# Mutating a minibinder against a plant AP complex sigma subunit

The surface this binder covers on the AP complex sigma subunit of flowering plants runs from a strand edge flanked by basic residues, across a helix, to a hydrophobic loop with acidic neighbors. The binder, 68 residues long, lays two helices over it. All structures and effects on binding here are computed, not measured.

Target: MIRAVMVMNTQGKPRLAKFYDFQPPEKQQELIRSVYGGFLCSRAENVSNFVQADAIFGPDTLMVYKHYATLYFVFVFDSSENELAMLDLIQVFVETLDKCFKNVCELDIVFNFSKMHTILDEIIFGGQVLETISAEVMKAVDEITKLEKASNAVTLVPKSVSGWQSR

Starting binder: GPAEDEALFERYFDARQEQLYLVAASDFGAGTPQLRRAIEAIDAYMERNRPVIRAAFMRRLRRYQRLQ

Computed backbone of the complex, before any changes:
């Protein structure tokens, strides 16, 4: 199963962190810090994108990541998943985000927090792959966005909450 | 059955809301007025959109069950 998905900036701040197995909030924060400090902040550019994650997530755990624009995209999974398929799945997620935000960058993700979660949930359900075709993900997300837009005609985010918006 | 599906949705809904709190806390820090306002905005958004989020979740659950 896929155990976790994380999106982090170059300073280790999470932009998305989803755990498909139960983790208490303090443990979630510890896992995020460990992934960034242990594997992301110091990696050389020519190192493999496939990492043994046993030290952080326990036995039989692998991690793949992709650096795209200003963000790290991380999938954590067990040996029941195909490693190359997981890297392709990161690509589907990144491609779908890029289509939705014209160019994936930290500001677009922060401003549109709901849409990033919606995109991921159409790809992965309960730690299992639900959809692998970006066009099908986009179709589902567009339908949901239309319904949310009709439901949220008035912005509820206070002016002082930078980067948060209804959509 | 239907009771189990509803329990799964409630866990999903709560987890999604907590993940949004985690991101907000990384930006504003504990105890700030900005974080309090962000939490209030997240709560309002989640409750206003509950029917849409639930419908989408149930569609994904149904699709997942067919793939099994």
């Amino acid at each position: 199963m896929i155990r976790a998905v994380m999106v982090m900036n170059t300073q280790g701040k999470p932009r998305l962190a989803k755990f498909y197995d139960f983790q208490p909030p303090e443990k979630q924060q510890e896992l995020i810090r460990s992934v960034y400090g242990g594997f992301l902040c110091s990696r050389a550019e020519n190192v493999s994108n496939f990492v043994q994650a046993d030290a952080i997530f326990g036995p039989d755990t692998l991690m793949v990541y992709k650096h795209y624009a200003t963000l790290y995209f991380v999938f954590v999974f067990d040996s029941s998943e195909n490693e190359l398929a997981m890297l392709d799945l990161i690509q589907v997620f990144v491609e779908t985000l890029d289509k939705c935000f014209k160019n994936v960058c930290e500001l677009d993700i922060v401003f549109n927090f709901s849409k990033m979660h919606t995109i991921l949930d159409e790809i992965i359900f309960g730690g299992q792959v639900l959809e692998t075709i970006s066009a099908e993900v986009m179709k589902a997300v567009d339908e949901i966005t239309k319904l949310e837009k009709a439901s949220n005609a008035v912005t509820l985010v206070p002016k002082s909450v930078s980067g948060w918006q209804s959509r | 059955g239907p009771a189990e599906d509803e329990a799964l949705f409630e866990r999903y809904f709560d987890a999604r809301q907590e993940q949004l709190y985690l991101v907000a806390a990384s930006d504003f820090g504990a105890g700030t007025p900005q974080l309090r306002r962000a939490i209030e905005a997240i709560d309002a958004y989640m409750e206003r959109n509950r029917p849409v989020i639930r419908a989408a979740f149930m569609r994904r659950l149904r699709r997942y069950q067919r793939l099994q």

Each candidate mutates the current lead, the best design so far. Mutations always refer to the binder.

## Candidate 1: R48E

In a word, the prediction for R48E is worse, and by a wide margin. R48, on the second helix, rests against target N152; with glutamate, no reliable pose emerges. Placing a negative charge near target E148 may be the problem. The starting design stays.

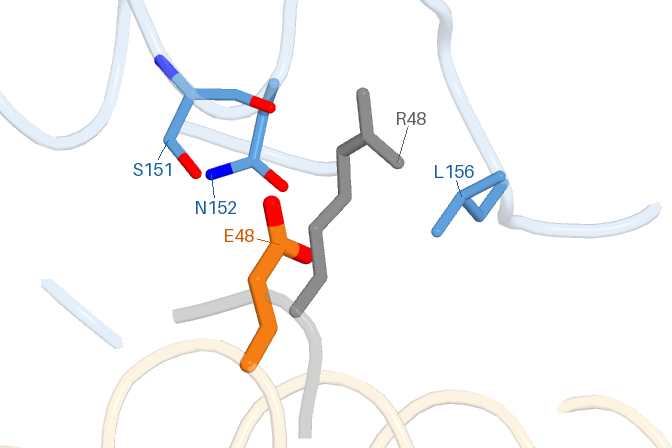
R48E overlaid on the earlier pose near target S151, N152 and L156, with the old side chain gray, the new orange and target residues blue. The close-ups each come from a single predicted structure, whose polar contacts are dashed; a bond that most other predictions lack is treated as absent in the text.

## Candidate 2: R16Q and D27L

With R16Q and D27L, binding is expected to stay level, and neither is kept. On the first helix, position 16 trades hydrogen bonds to target S114 and T118 for bonds to K18 and H117. Leucine cannot form D27's salt bridge and only grazes target R15. The pose shifts, and the new bonds may offset the losses.

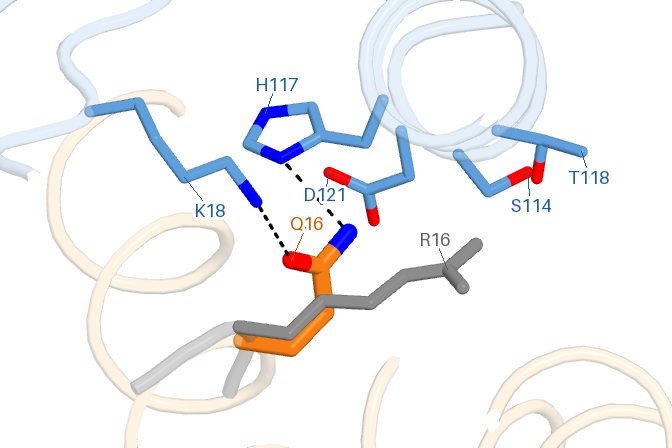
R16Q with target K18, S114, H117 and T118.

## Candidate 3: V23D and S26P

V23D and S26P are predicted to make the binder neither tighter nor looser. Position 23 leaves target R15 to touch F113 and hydrogen-bond to H117, while position 26 moves from target P14 to K13. The binder resettles in what looks like an even exchange, and the lead stands.

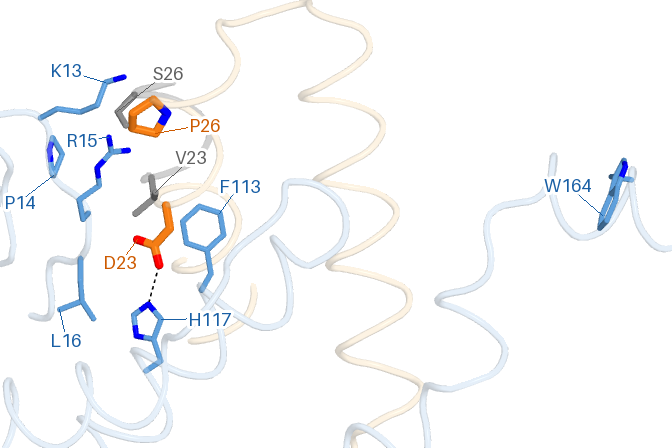
V23D and S26P among target K13, P14, R15, F113 and H117.

## Candidate 4: R11N and Q19D

Judged against the current lead, R11N and Q19D improve predicted binding, and both carry forward. Position 11 has no steady contact before or after. The shorter D19 still touches target A17 and H117 but loses the A17 backbone bond and the K18 contact. Elsewhere, binder V23 gains target F113, and binder I42 and Y45 gain V110. That added hydrophobic packing could explain the improvement, though neither mutation can be credited alone.

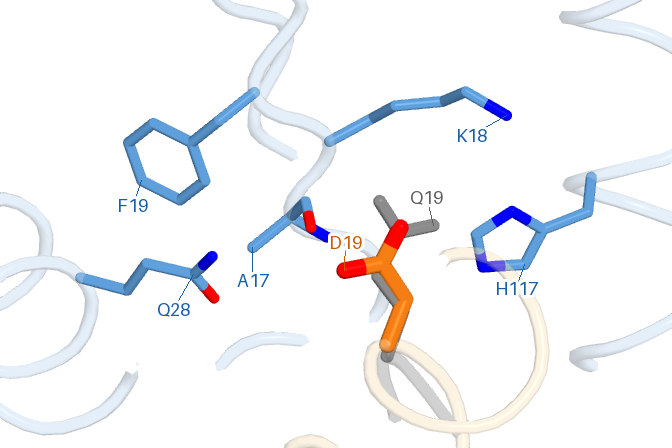
Q19D beside target A17, K18 and H117.

## Candidate 5: R63Q

The computed verdict on R63Q is neutral, so it is dropped. Late in the second helix, glutamine keeps arginine's packing on target L130 but loses its backbone hydrogen bond and the salt bridge to E131. Binder L67 also reaches L130, perhaps compensating.

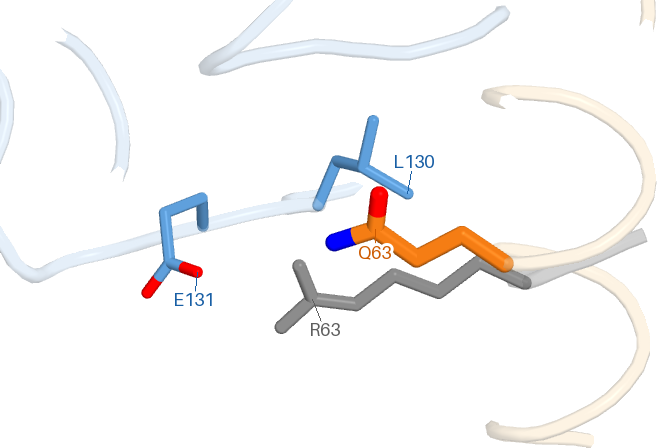
R63Q with target L130 and E131.

## Candidate 6: R48L

With R48L, binding is expected to decrease, and the lead keeps arginine. R48 here touches target N152 and T155 and makes a backbone hydrogen bond with S151. Leucine touches T155 and L156 instead, and distant binder R16 loses its bond to target T118. Together with R48E, this suggests a site suited to a long, positive side chain.

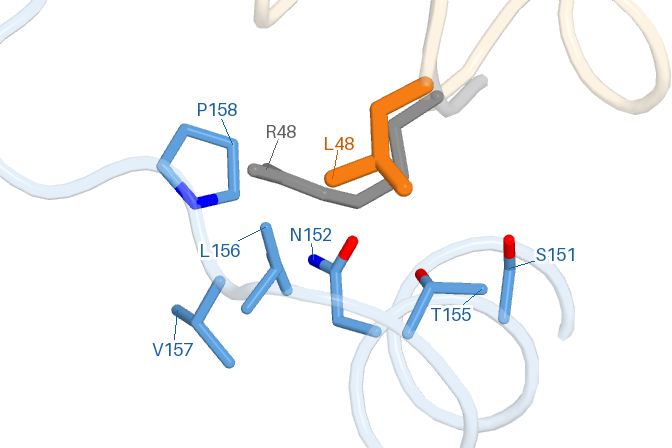
R48L near target S151, N152, T155 and L156.

## Candidate 7: F57Y and R60Y

F57Y and R60Y likely make a looser binder, and both are discarded. Position 57 stays on target F125. Tyrosine at 60 hydrogen-bonds to target E122 but gives up arginine's salt bridge, its bond to the D121 backbone and its L130 contact. The pose shifts and packing on target V110 disappears. Lost charge pairing is a plausible cause, but F57Y may contribute.

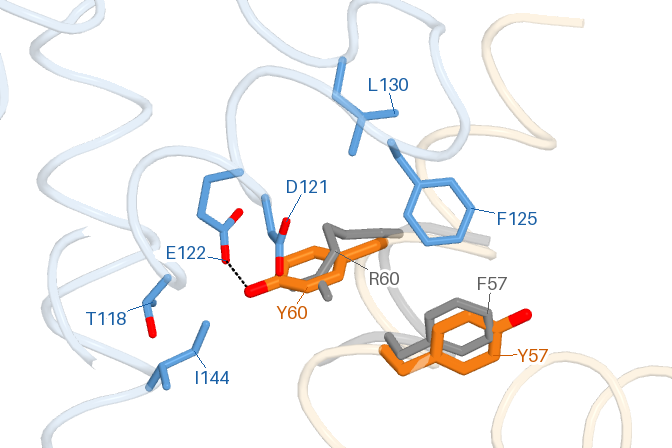
F57Y and R60Y against target D121, E122, F125 and L130.

## Candidate 8: L22R

Compared with the current lead, L22R improves modelled binding and is adopted. This first-helix arginine preserves leucine's packing on target P14 and I32 and adds hydrogen bonds to Q28 and the A17 backbone. Its hydrocarbon stem apparently does leucine's job while its tip reaches polar partners.

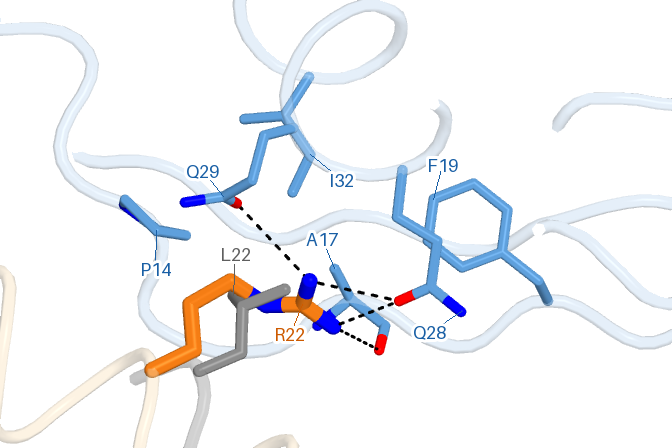
L22R with target P14, A17, Q28 and I32.

## Candidate 9: D27E

Summed up in a word, the forecast for D27E is neutral. Both acids form a salt bridge with target R15, so the extra length seems to add nothing. Aspartate stays.

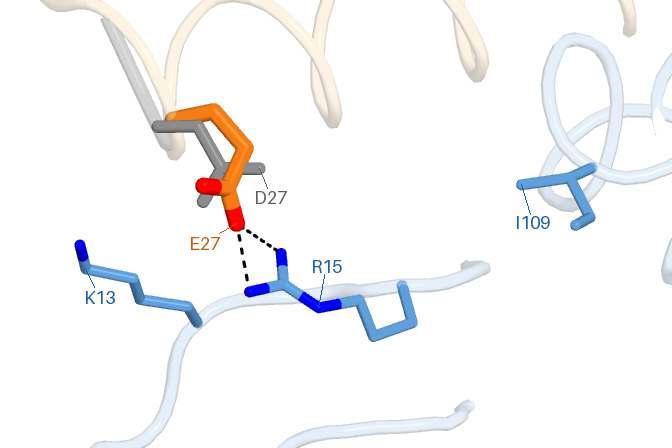
D27E near target K13 and R15.

## Candidate 10: L61M

With L61M, binding is expected to hold steady. The more flexible methionine leans on target F125 just as leucine does, and the lead is unchanged.

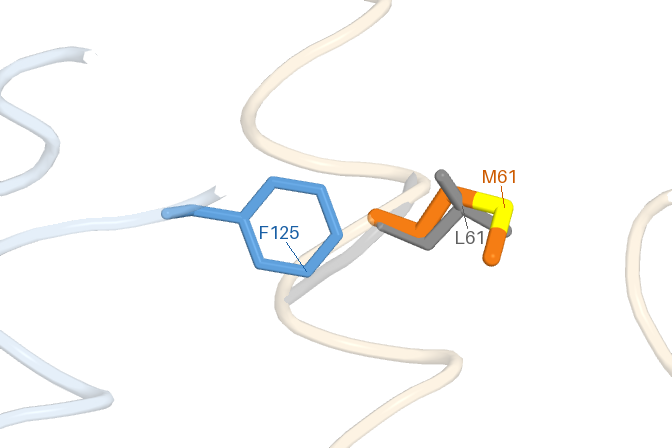
L61M beside target F125.

## Candidate 11: Y45H and R63K

Y45H and R63K likely make a tighter binder, and this candidate becomes the lead. Midway along the second helix, histidine keeps tyrosine's contacts with target V110 and S114, loses the hydrogen bond to E148 and adds packing on F111. Lysine keeps the target E131 salt bridge and L130 packing but loses the backbone bond, while binder L67 gains L130. The smaller ring may fit better, although the mutations are not tested separately.

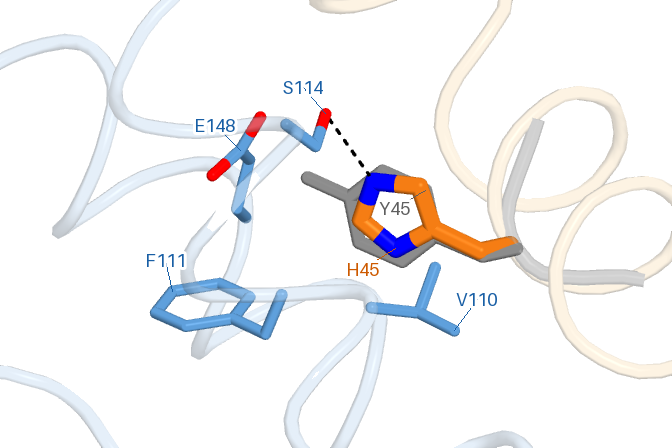
Y45H with target V110, F111, S114 and E148.

## Candidate 12: D27E

Against the current lead, D27E brings no predicted change in binding and is set aside. D27 now pairs with target K13 and R15 and hydrogen-bonds to W164. Of these, glutamate keeps only R15, while adding a contact with I109, so the other partners appear replaceable.

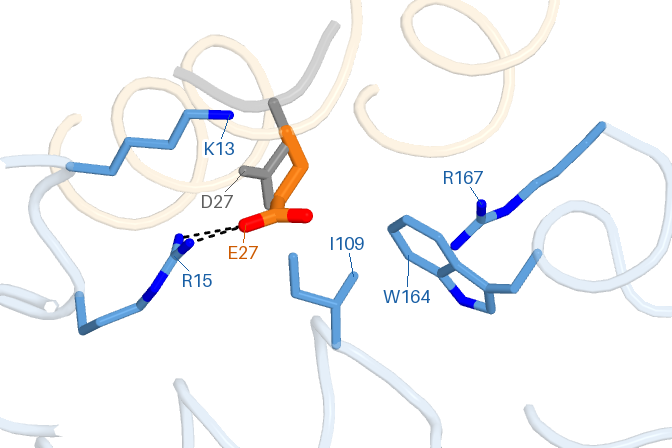
D27E among target K13, R15, I109 and W164.

## Candidate 13: R16G and V23Q

The one-word prediction for R16G and V23Q is worse, so the lead holds. Glycine erases R16's hydrogen bonds to target S114 and T118 and its packing on H117. Glutamine at 23 adds a bond to the target R15 backbone but loses W164. Glycine, which also tends to destabilize helices, is the likelier culprit, since earlier pairs tolerated glutamine at 16 and a polar residue at 23, but it is not isolated.

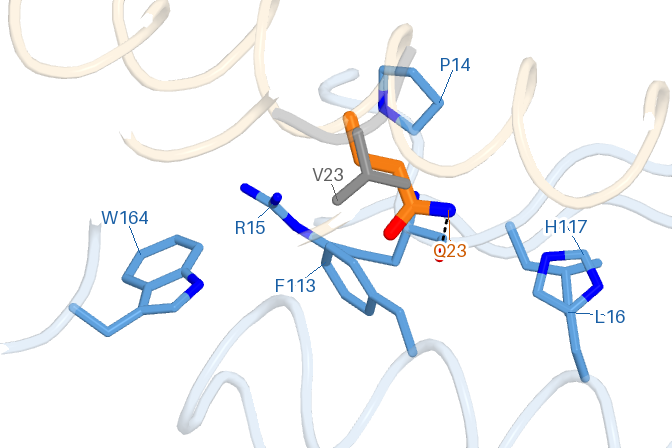
V23Q with target R15, F113 and W164.

## Candidate 14: A56F

With A56F, binding is expected to weaken, and alanine stays. This second-helix alanine sits against target I144, and phenylalanine spreads onto E143 and L147 too. Binder R59 switches its salt bridge from target E122 to E143. Despite touching more, the ring may crowd a snug spot.

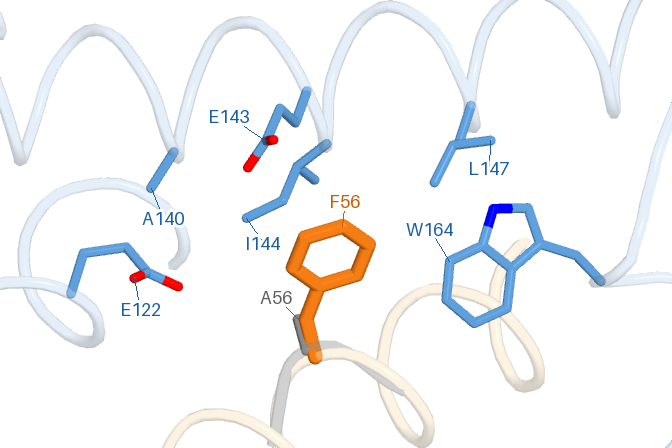
A56F against target E143, I144 and L147.

## Candidate 15: L61R

L61R likely leaves the binder neither tighter nor looser, and is not kept. Arginine touches target F125 as leucine and methionine do, suggesting that a hydrocarbon stretch is enough here.

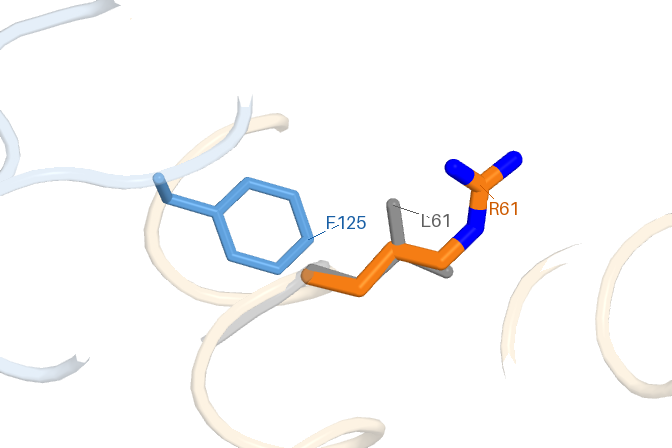
L61R beside target F125.

## Candidate 16: R59N

Judged against the current lead, R59N leaves computed binding unchanged and is passed over. Asparagine loses the salt bridge to target E122 and finds no lasting partner. Binder R60 also pairs with E122 in the lead, which may make R59 redundant.

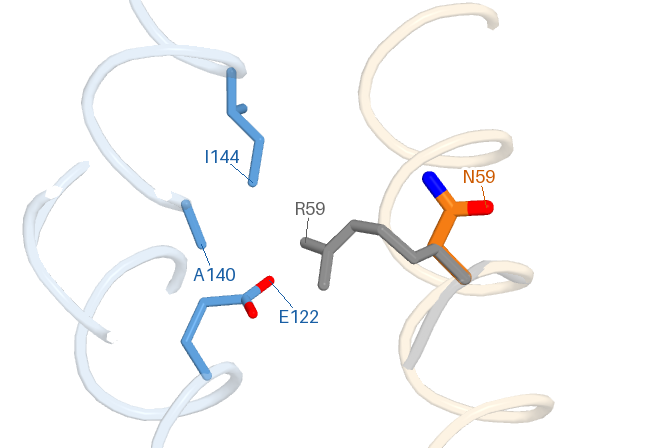
R59N near target E122, A140 and I144.

## Candidate 17: Y64M

In a word, Y64M is predicted to be neutral, and tyrosine remains. Near the end of the second helix, methionine retains packing on target F125 and Q128 and adds L130. An aromatic ring seems optional.

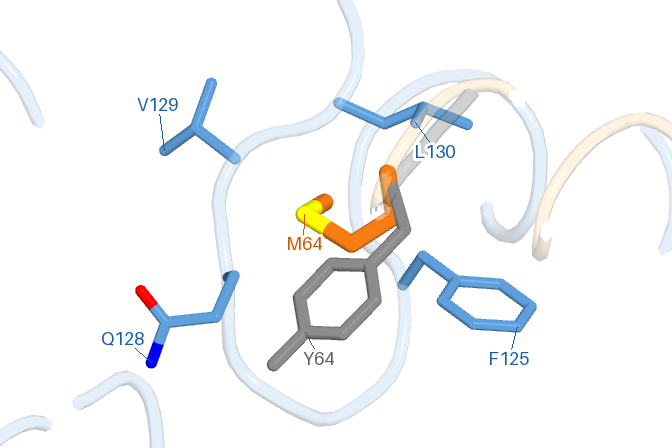
Y64M with target F125, Q128 and L130.

## The best design

Candidate 11 is the best overall, carrying R11N, Q19D, L22R, Y45H and R63K. It has a confidently modelled interface and is predicted to bind far better than the starting design.

Final binder: GPAEDEALFENYFDARQEDLYRVAASDFGAGTPQLRRAIEAIDAHMERNRPVIRAAFMRRLRKYQRLQ

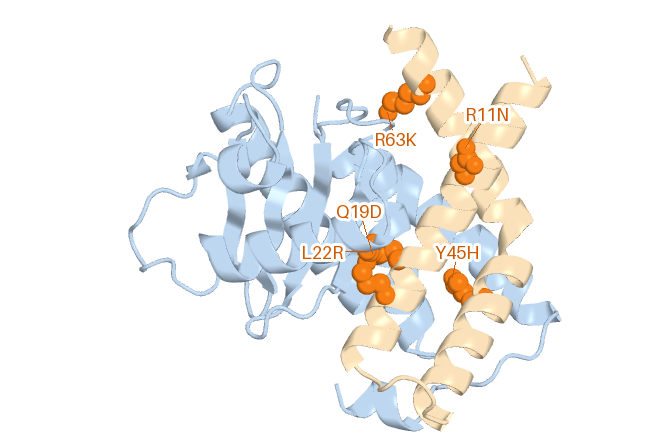
The final complex, with the target pale blue, the binder pale orange and mutated side chains as orange spheres.

## What this target wants

On the first helix, the predictions favor polar side chains that reach the target's strand edge and neighboring helices. The clearest case is R22, which both packs and hydrogen-bonds. Binder D19 bonds to target A17 and H117 in the final model, a hydrogen-bonding side chain at 16 meets target S114 and T118, and an acid at 27 suits target R15, though it seems dispensable. Binder L20, V23 and A24 supply hydrophobic cover for target F113 and W164.

On the second helix, they favor arginine at 48, a small residue at 56 and probably arginine at 60 beside target E122. Histidine at 45, against target V110 and F111, is favored together with lysine at 63. Positions 59, 61, 63 and 64 are forgiving.

The changes predicted to hurt are glutamate at 48 above all, leucine there, a bulky ring at 56, and the pairs F57Y with R60Y and R16G with V23Q.